Side-chain swaps in a minibinder against a PIG-L family deacetylase

The binder covers a broad surface of its target, a PIG-L family deacetylase, made up of several helices, the edge of a beta sheet and the loops around them. It is a 63-residue minibinder with three helices and a short strand. All structures and outcomes here come from computer predictions of the complex, and none is measured.

Target sequence: MPARKLFSGPDDRRIKRALCIVAHPDDIEFYCGGTVLKMTSRGVMVDFVLATSGDKGARDVSKSRAKVARIREREQEAAAYVMGVKRVAFLRHPDAELVEDLELREELVREIRASKPDVLLTFDPNVSYRYHPDHRVVGRVALDAAWPCARDPLTYPKAGAAHETKEAWCFAGLQPTLEVDVGDVLEAKIEARLAHASQTASPTGLRRRWRFSARVERFHQVDLR

Starting binder sequence: PFSLEEGEKLDFDDPAFKKFLNEEDEDDSKYRIVDFDDDNDEADPAKKRFKEVIDKLLKKALS

In silico complex, binder last:
Amino acid sequence: MPARKLFSGPDDRRIKRALCIVAHPDDIEFYCGGTVLKMTSRGVMVDFVLATSGDKGARDVSKSRAKVARIREREQEAAAYVMGVKRVAFLRHPDAELVEDLELREELVREIRASKPDVLLTFDPNVSYRYHPDHRVVGRVALDAAWPCARDPLTYPKAGAAHETKEAWCFAGLQPTLEVDVGDVLEAKIEARLAHASQTASPTGLRRRWRFSARVERFHQVDLR
Amino acid sequence: PFSLEEGEKLDFDDPAFKKFLNEEDEDDSKYRIVDFDDDNDEADPAKKRFKEVIDKLLKKALS
């Protein structure tokens, strides 16, 4: 048997489709925005799924949670468009209240089967302390949705045709195995992040900080084959 | 380097961008899907300006 090796990174020519599954608007730009840009620049088709619309992410308490969510959805739409993404799905679960359950799992299986990714990008669920509970839930459910659920035609048979995702790249974890230098797309990554205007106190300050801090993106690669 | 020229930055004071962010519909549907289509998206003034900025940045980076 030939030893099929993990993908070398976002420039690996075997990658045709990728799916990012995250919890809140701006998660993608922070953890993997440069990786997405490198993929889409080569014609890789990338889709996004956000479990929530970040409806608790306002400093202006005069705005309702529904209003906050809609502003943040538009910001994510702008960022996704800028990054060359094909589709964004907002599942609209309440922010900070995600439940690791079979409803979310079926939703993510449906999205995986629709997107047909070679690579799933999501949160590493294996962080025990001081980790946003929504990140942990999304990472756990997305990984289970990808393997074994989405590839089994008997599991959620009405959620689309079975699909075999090849790898998951899990960010925010403690044991990265892949580092991606995104310096060549760094300015585009920064502008995609800045589309999240409601989450940006100082655009000038963010540009300065990210030019220093946002050049490398790190993942733990999981072989799902 | 890190220097940006005019047209290499998003203009968050642009009325088209502000209008785009505030075009909130009142749809309470649980699921929202956005599918990007180059022809339809280029008709949106905000998206057109976004694409121009990013195309310029990527052209600069790849050259």
């Amino acid at each position: 048997m030939p030893a099929r090796k993990l993908f070398s990174g976002p420039d690996d020519r075997r990658i045709k489709r990728a799916l990012c599954i995250v919890a809140h608007p701006d998660d993608i730009e922070f953890y993997c925005g440069g990786t997405v840009l490198k993929m889409t620049s080569r014609g890789v088709m990338v889709d996004f799924v956000l479990a929530t619309s970040g409806d608790k992410g306002a400093r202006d308490v005069s705005k309702s949670r529904a209003k906050v969510a809609r502003i943040r959805e538009r910001e994510q739409e702008a960022a996704a468009y800028v990054m060359g993404v094909k589709r964004v799905a907002f599942l609209r679960h309440p922010d900070a209240e995600l439940v690791e359950d079979l409803e979310l799992r079926e939703e993510l299986v449906r999205e995986i089967r629709a997107s047909k990714p070679d690579v799933l990008l999501t949160f590493d669920p294996n962080v025990s302390y001081r980790y946003h509970p929504d990140h942990r839930v999304v990472g756990r459910v997305a990984l289970d949705a990808a393997w074994p659920c989405a590839r089994d035609p008997l599991t959620y048979p009405k959620a689309g045709a079975a699909h075999e995702t090849k790898e998951a790249w899990c960010f925010a974890g403690l044991q990265p195995t892949l580092e991606v230098d995104v310096g060549d797309v760094l300015e585009a990554k920064i502008e995609a992040r800045l589309a999240h205007a409601s989450q940006t106190a100082s655009p000038t300050g963010l540009r300065r900080r990210w030019r220093f801090s946002a050049r490398v993106e790190r993942f733990h690669q999981v072989d799902l084959r | 380097p890190f220097s940006l020229e005019e047209g290499e930055k998003l203009d968050f004071d642009d009325p088209a961008f502000k209008k785009f962010l505030n075009e909130e519909d009142e749809d309470d549907s649980k699921y929202r899907i956005v599918d990007f289509d180059d022809d339809n998206d280029e008709a949106d003034p905000a998206k057109k300006r976004f694409k121009e900025v990013i195309d310029k940045l990527l052209k600069k980076a790849l050259s």

Each variant is made from the best design so far and compared with it.

1. What does G7I do in the binder's first helix? It outperforms the starting design in silico by a wide margin. Gly7 has no steady contact with the target, whereas Ile7 rests against the target's Val82 and Ala188. The pose also shifts: the binder's Phe2 reaches target Tyr81 and Val82, and its Leu4 meets Val185, while its Lys9 leaves Arg207 and its Leu10 loses both packing and a backbone hydrogen bond with Glu191. A branched hydrocarbon side chain probably anchors the helix on this nonpolar patch in a way glycine cannot. G7I is carried forward.

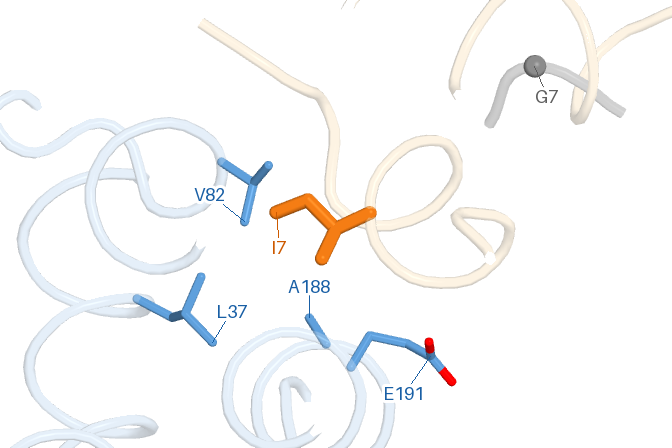
G7I near target Leu37, Val82, Ala188 and Glu191, with the old binder laid onto the new pose, the old side chain gray, the new one orange and target residues blue. Only one of the repeated predictions is pictured each time, with dashes for its possible hydrogen bonds; the text follows the consensus of the predictions, so the two can differ.

2. Does D25S, which removes a charge from a binder loop, make a difference? The variant performs about the same in silico. Asp25 lies against the target's Arg70 and forms a salt bridge with its Arg74. Serine keeps the Arg70 contact and gives up the bridge, while the binder's Ser29 gains a hydrogen bond to target Arg92. Either the bridge contributes little or the new bond makes up for it. The swap is not kept.

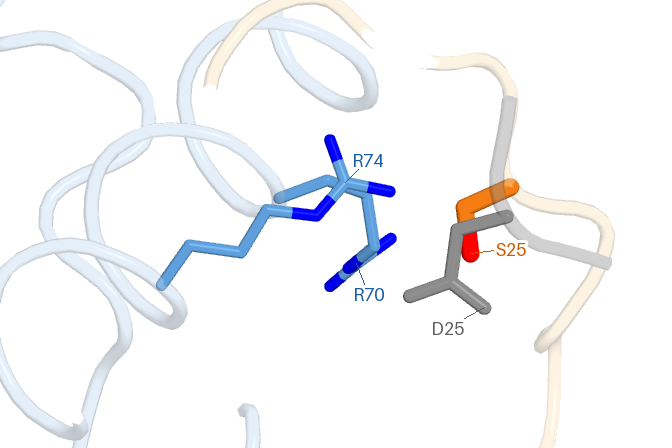
D25S beside the target's Arg70 and Arg74.

3. How does K51E/I54V fare in the binder's third helix? The pair is expected to hurt badly. Both positions touch the target's Tyr81 before and after. Elsewhere, the binder's Tyr31 loses its hydrogen bond to target Glu107, and its Arg32 picks up contact with Arg92. These modest changes do not explain so large a drop. The charge reversal, the smaller side chain of valine or both could be responsible, and the pair is set aside.

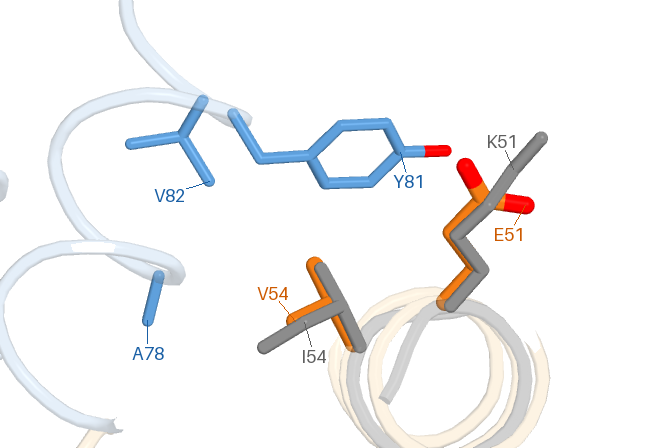
K51E/I54V with the target's Ala78, Tyr81 and Val82.

4. What follows from F36D, in the loop just past the binder's strand? This variant severely underperforms in silico. Phe36 sits against the target's Glu77, Ala80, Tyr81 and Lys86, and its backbone hydrogen-bonds to that of Lys86. With aspartate, the binder cannot be placed reliably, so there are no new contacts to read. A likely reason is that a short, charged group cannot replace the ring's broad nonpolar surface and would also be repelled by Glu77. Phe36 stays.

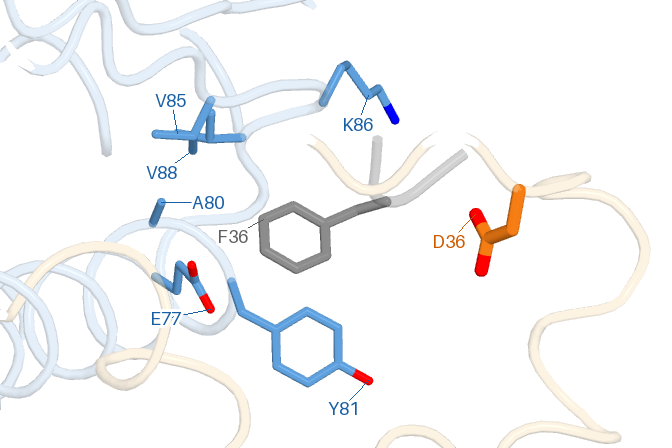
F36D laid onto the earlier design's pose, among target Glu77, Ala80, Tyr81, Val85, Lys86 and Val88.

5. One position along, what is the effect of lengthening the acid with D37E? It is expected to make little difference. Aspartate and glutamate both touch the target's Lys86 and form a salt bridge with it, perhaps because the flexible lysine adjusts to either length. The target's Arg70 gains a bridge to the binder's Asp25, but also ends up near the like charge of binder Arg32. The best design so far is unchanged.

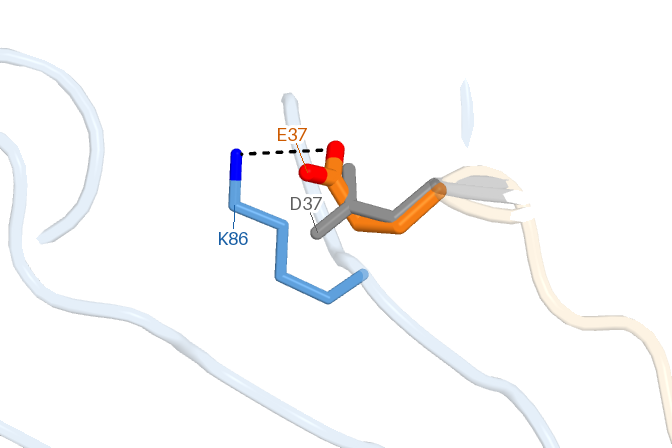
D37E next to the target's Lys86.

6. What happens when D28Q/R32V takes charges from a binder loop and the adjoining strand? The variant underperforms heavily in silico. Position 28 only grazes the target's Arg92 with either side chain. Val32 keeps the packing and backbone hydrogen bond that Arg32 makes with target Phe90, and it touches Arg92, but the salt bridge to target Glu77 is gone. The binder's Tyr31 also switches its hydrogen bond from target Glu107 to Glu111. The lost bridge is a plausible cause, although neither swap is tested alone. Both are dropped.

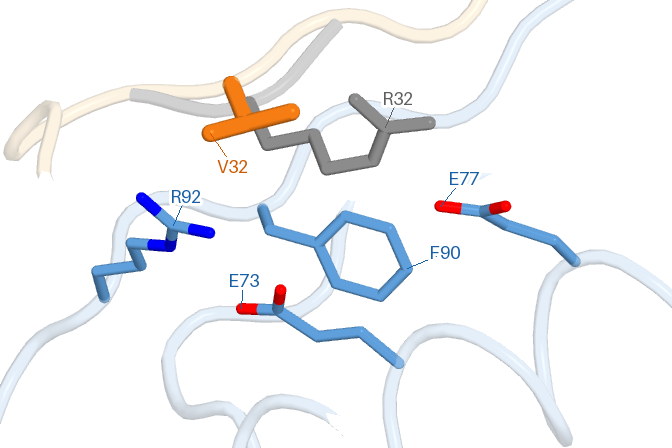
R32V with the target's Glu73, Glu77, Phe90 and Arg92.

7. How does the binder respond to F12L, in the loop after its first helix? The swap is expected to hurt a great deal. Phe12 spans the target's Val82, Glu191, Leu194 and Ala195, while leucine reaches only Ala195. A new salt bridge from binder Asp25 to target Arg70 does not rescue the variant. Hydrophobic character alone seems insufficient at this site, where the ring is large enough to touch separate target helices at once. Phenylalanine is retained.

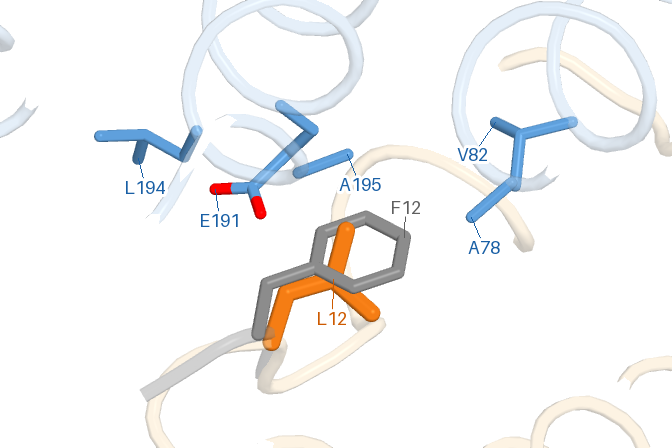
F12L among the target's Ala78, Val82, Glu191, Leu194 and Ala195.

8. Does it matter if E23D shortens an acid in the loop after the binder's second helix? The variant underperforms in silico. Glu23 makes a backbone hydrogen bond with the target's Arg74, and Asp23 keeps it while adding another with Lys67. The binder's Phe36 also gains contact with target Val88. The contacts therefore leave the decline unexplained, and Glu23 remains.

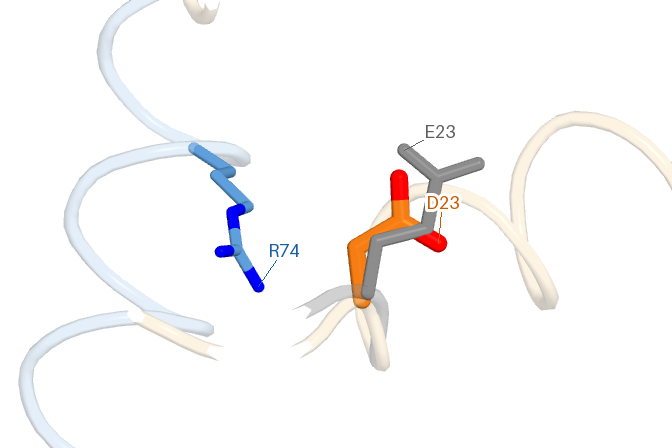
E23D beside the target's Arg74.

9. Back at binder position 37, what comes of D37H? The result is roughly level with the best design so far. Histidine still leans on the target's Lys86, but without the salt bridge that aspartate makes. As with D37E, target Arg70 pairs with binder Asp25 and comes close to binder Arg32. Since aspartate, glutamate and histidine fare alike, the bridge to Lys86 appears dispensable, as ion pairs open to water often are. The swap is not adopted.

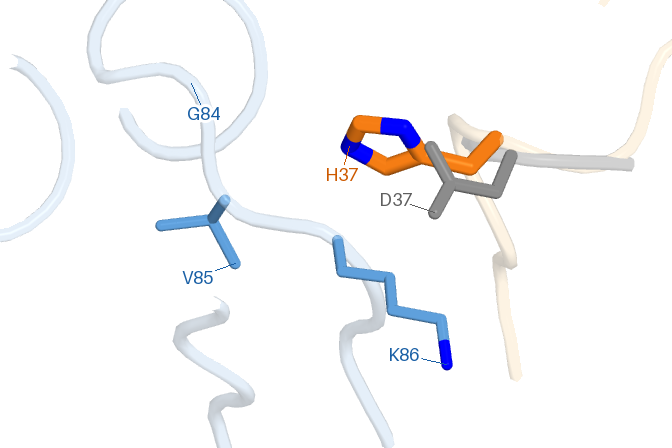
D37H near the target's Gly84, Val85 and Lys86.

10. What about I33L, which exchanges one isomer for another in the binder's strand? It is expected to hurt severely. Ile33 lies against the target's Arg87 and Ala89, where the binder's strand pairs with the edge of the sheet. The leucine variant gives no trustworthy model of the complex. Isoleucine branches right next to the backbone and favors an extended strand more than leucine does, so moving the branch may disturb the pairing or the fit. Ile33 is kept.

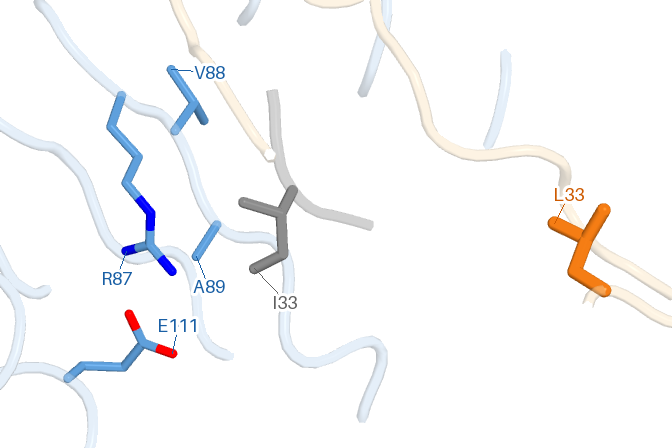
I33L laid onto the earlier design's pose, with target Arg87, Val88, Ala89 and Glu111.

11. How does D13Q/A46R turn out, with one swap in a binder loop and one in the third helix? It outperforms the best design so far in silico. Asp13 only brushes the target's Pro203, and Gln13 settles against it. Ala46 has no consistent partner, whereas Arg46 forms salt bridges with target Glu73 and Glu77 and lies along Arg74, though this puts it near the positive charges of Arg70, Arg74 and Arg92. Elsewhere, binder Asp25 trades packing on Arg70 for a salt bridge, Asp27 gains a backbone hydrogen bond to Arg92, and Arg32 touches Glu73. The new attractions may outweigh the repulsion, but the gain cannot be assigned to either swap. Both are carried forward.

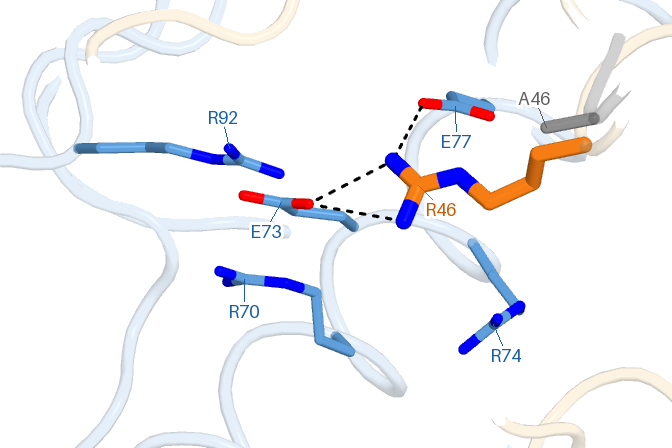
A46R among the target's Arg70, Glu73, Arg74, Glu77 and Arg92.

12. What does Y31K change, just ahead of the binder's strand? It is expected neither to help nor to hurt appreciably. Tyr31 touches the target's Leu91 and Glu107 and hydrogen-bonds to the latter. Lysine keeps the Leu91 contact and forms a salt bridge with target Glu111 instead. Meanwhile, binder Lys30 loses its bridge to Glu103, and binder Arg32 shifts its packing from Glu73 and Arg92 to Glu77. Gains and losses seem to cancel on this acidic patch, and Tyr31 stays.

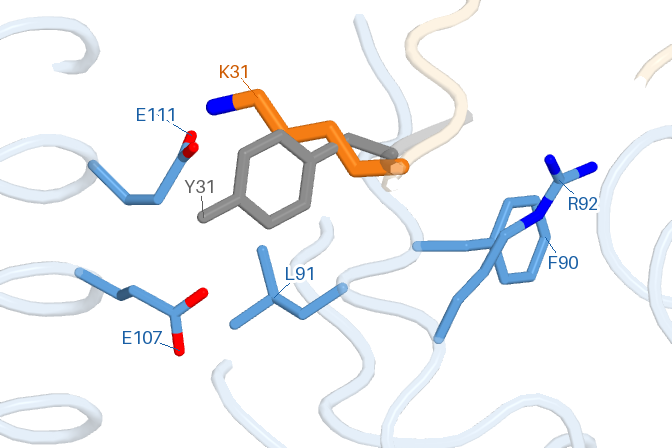
Y31K with the target's Phe90, Leu91, Arg92, Glu107 and Glu111.

13. Where does F12Q, a polar swap in the binder's loop, leave the design? It underperforms by a large margin in silico. Phe12 covers target Val82, Glu191, Leu194 and Ala195, but with glutamine the binder's placement is too uncertain to describe. An amide is probably a poor match for this mostly nonpolar surface. Together with F12L, the result suggests that the site favors a large, flat, hydrophobic side chain. The swap is discarded.

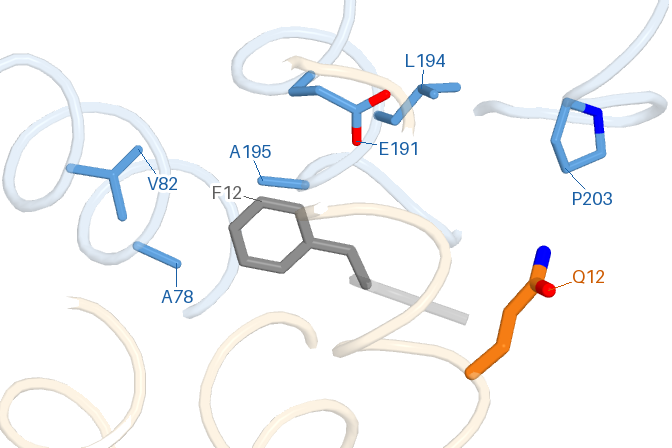
F12Q laid onto the earlier design's pose, near target Ala78, Val82, Glu191, Leu194, Ala195 and Pro203.

14. And how does the same exchange play out as F20Q, in the binder's second helix? It is expected to hurt greatly. Phe20 rests on the target's Arg74, which glutamine hardly reaches. The binder's Glu24 and Asp25 lose their salt bridges to target Lys67 and Arg70, with Asp25 merely touching Arg70 instead, and binder Arg32 leaves Glu73. Aromatic rings pair well with arginine, and this one may also steady the acidic loop that follows it. Phe20 is retained.

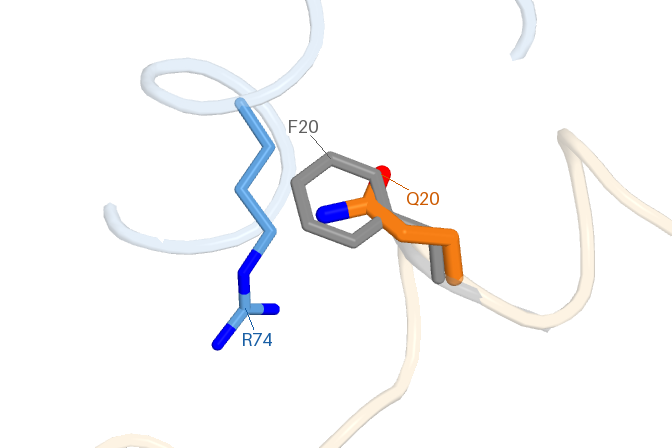
F20Q beside the target's Arg74.

15. What is the effect of F50L in the binder's third helix? The variant outperforms the best design so far in silico. Leucine touches the same target residues as phenylalanine: Glu77, Ala78 and Tyr81. Around it, binder Phe20 gains a backbone hydrogen bond to target Arg74, Ile54 reaches target Val82, and Val34 takes over from Phe36 in touching target Val88. The smaller side chain may let its neighbors settle closer, although its own contacts do not show why it does better. F50L is kept.

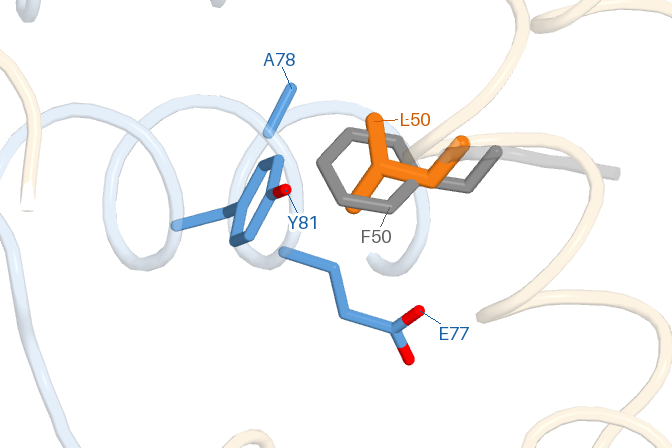
F50L with the target's Glu77, Ala78 and Tyr81.

The best design overall carries G7I/D13Q/A46R/F50L. It far outperforms the starting design in silico, and its interface is predicted with confidence.

Final binder sequence: PFSLEEIEKLDFQDPAFKKFLNEEDEDDSKYRIVDFDDDNDEADPRKKRLKEVIDKLLKKALS

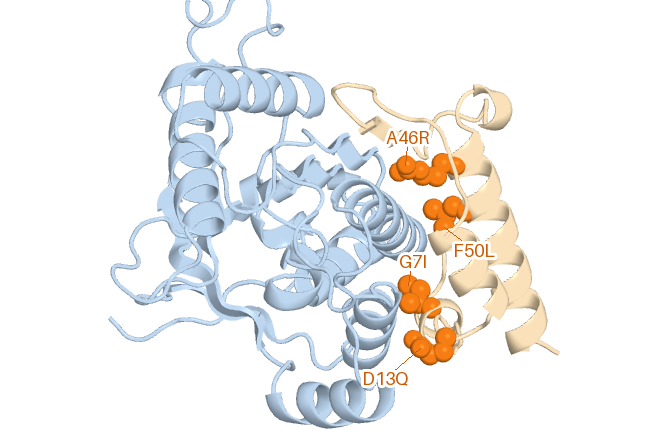
The whole final complex, with the target pale blue, the binder pale orange and the side chains that differ from the start shown as orange spheres.

Against this target, the predictions favor hydrophobic side chains of particular shapes. These are isoleucine at binder position 7 for the target's Val82 and Ala188, and phenylalanine at position 12 between Val82 and Leu194, at position 20 on Arg74, and at position 36 beside Ala80 and Tyr81. Isoleucine suits position 33 along the sheet edge. Larger is not always better, since position 50 favors leucine over phenylalanine.

The favored design also offers the target's Glu73 and Glu77 arginines at binder positions 32 and 46, sets Gln13 against target Pro203, and keeps Lys51 and Ile54 against target Tyr81, though the evidence for all of these comes from paired swaps. Binder positions 25, 31 and 37 tolerate the replacements tried. The predictions argue against smaller or polar side chains at positions 12, 20 and 36, and against assuming that a conservative swap such as I33L or E23D is harmless.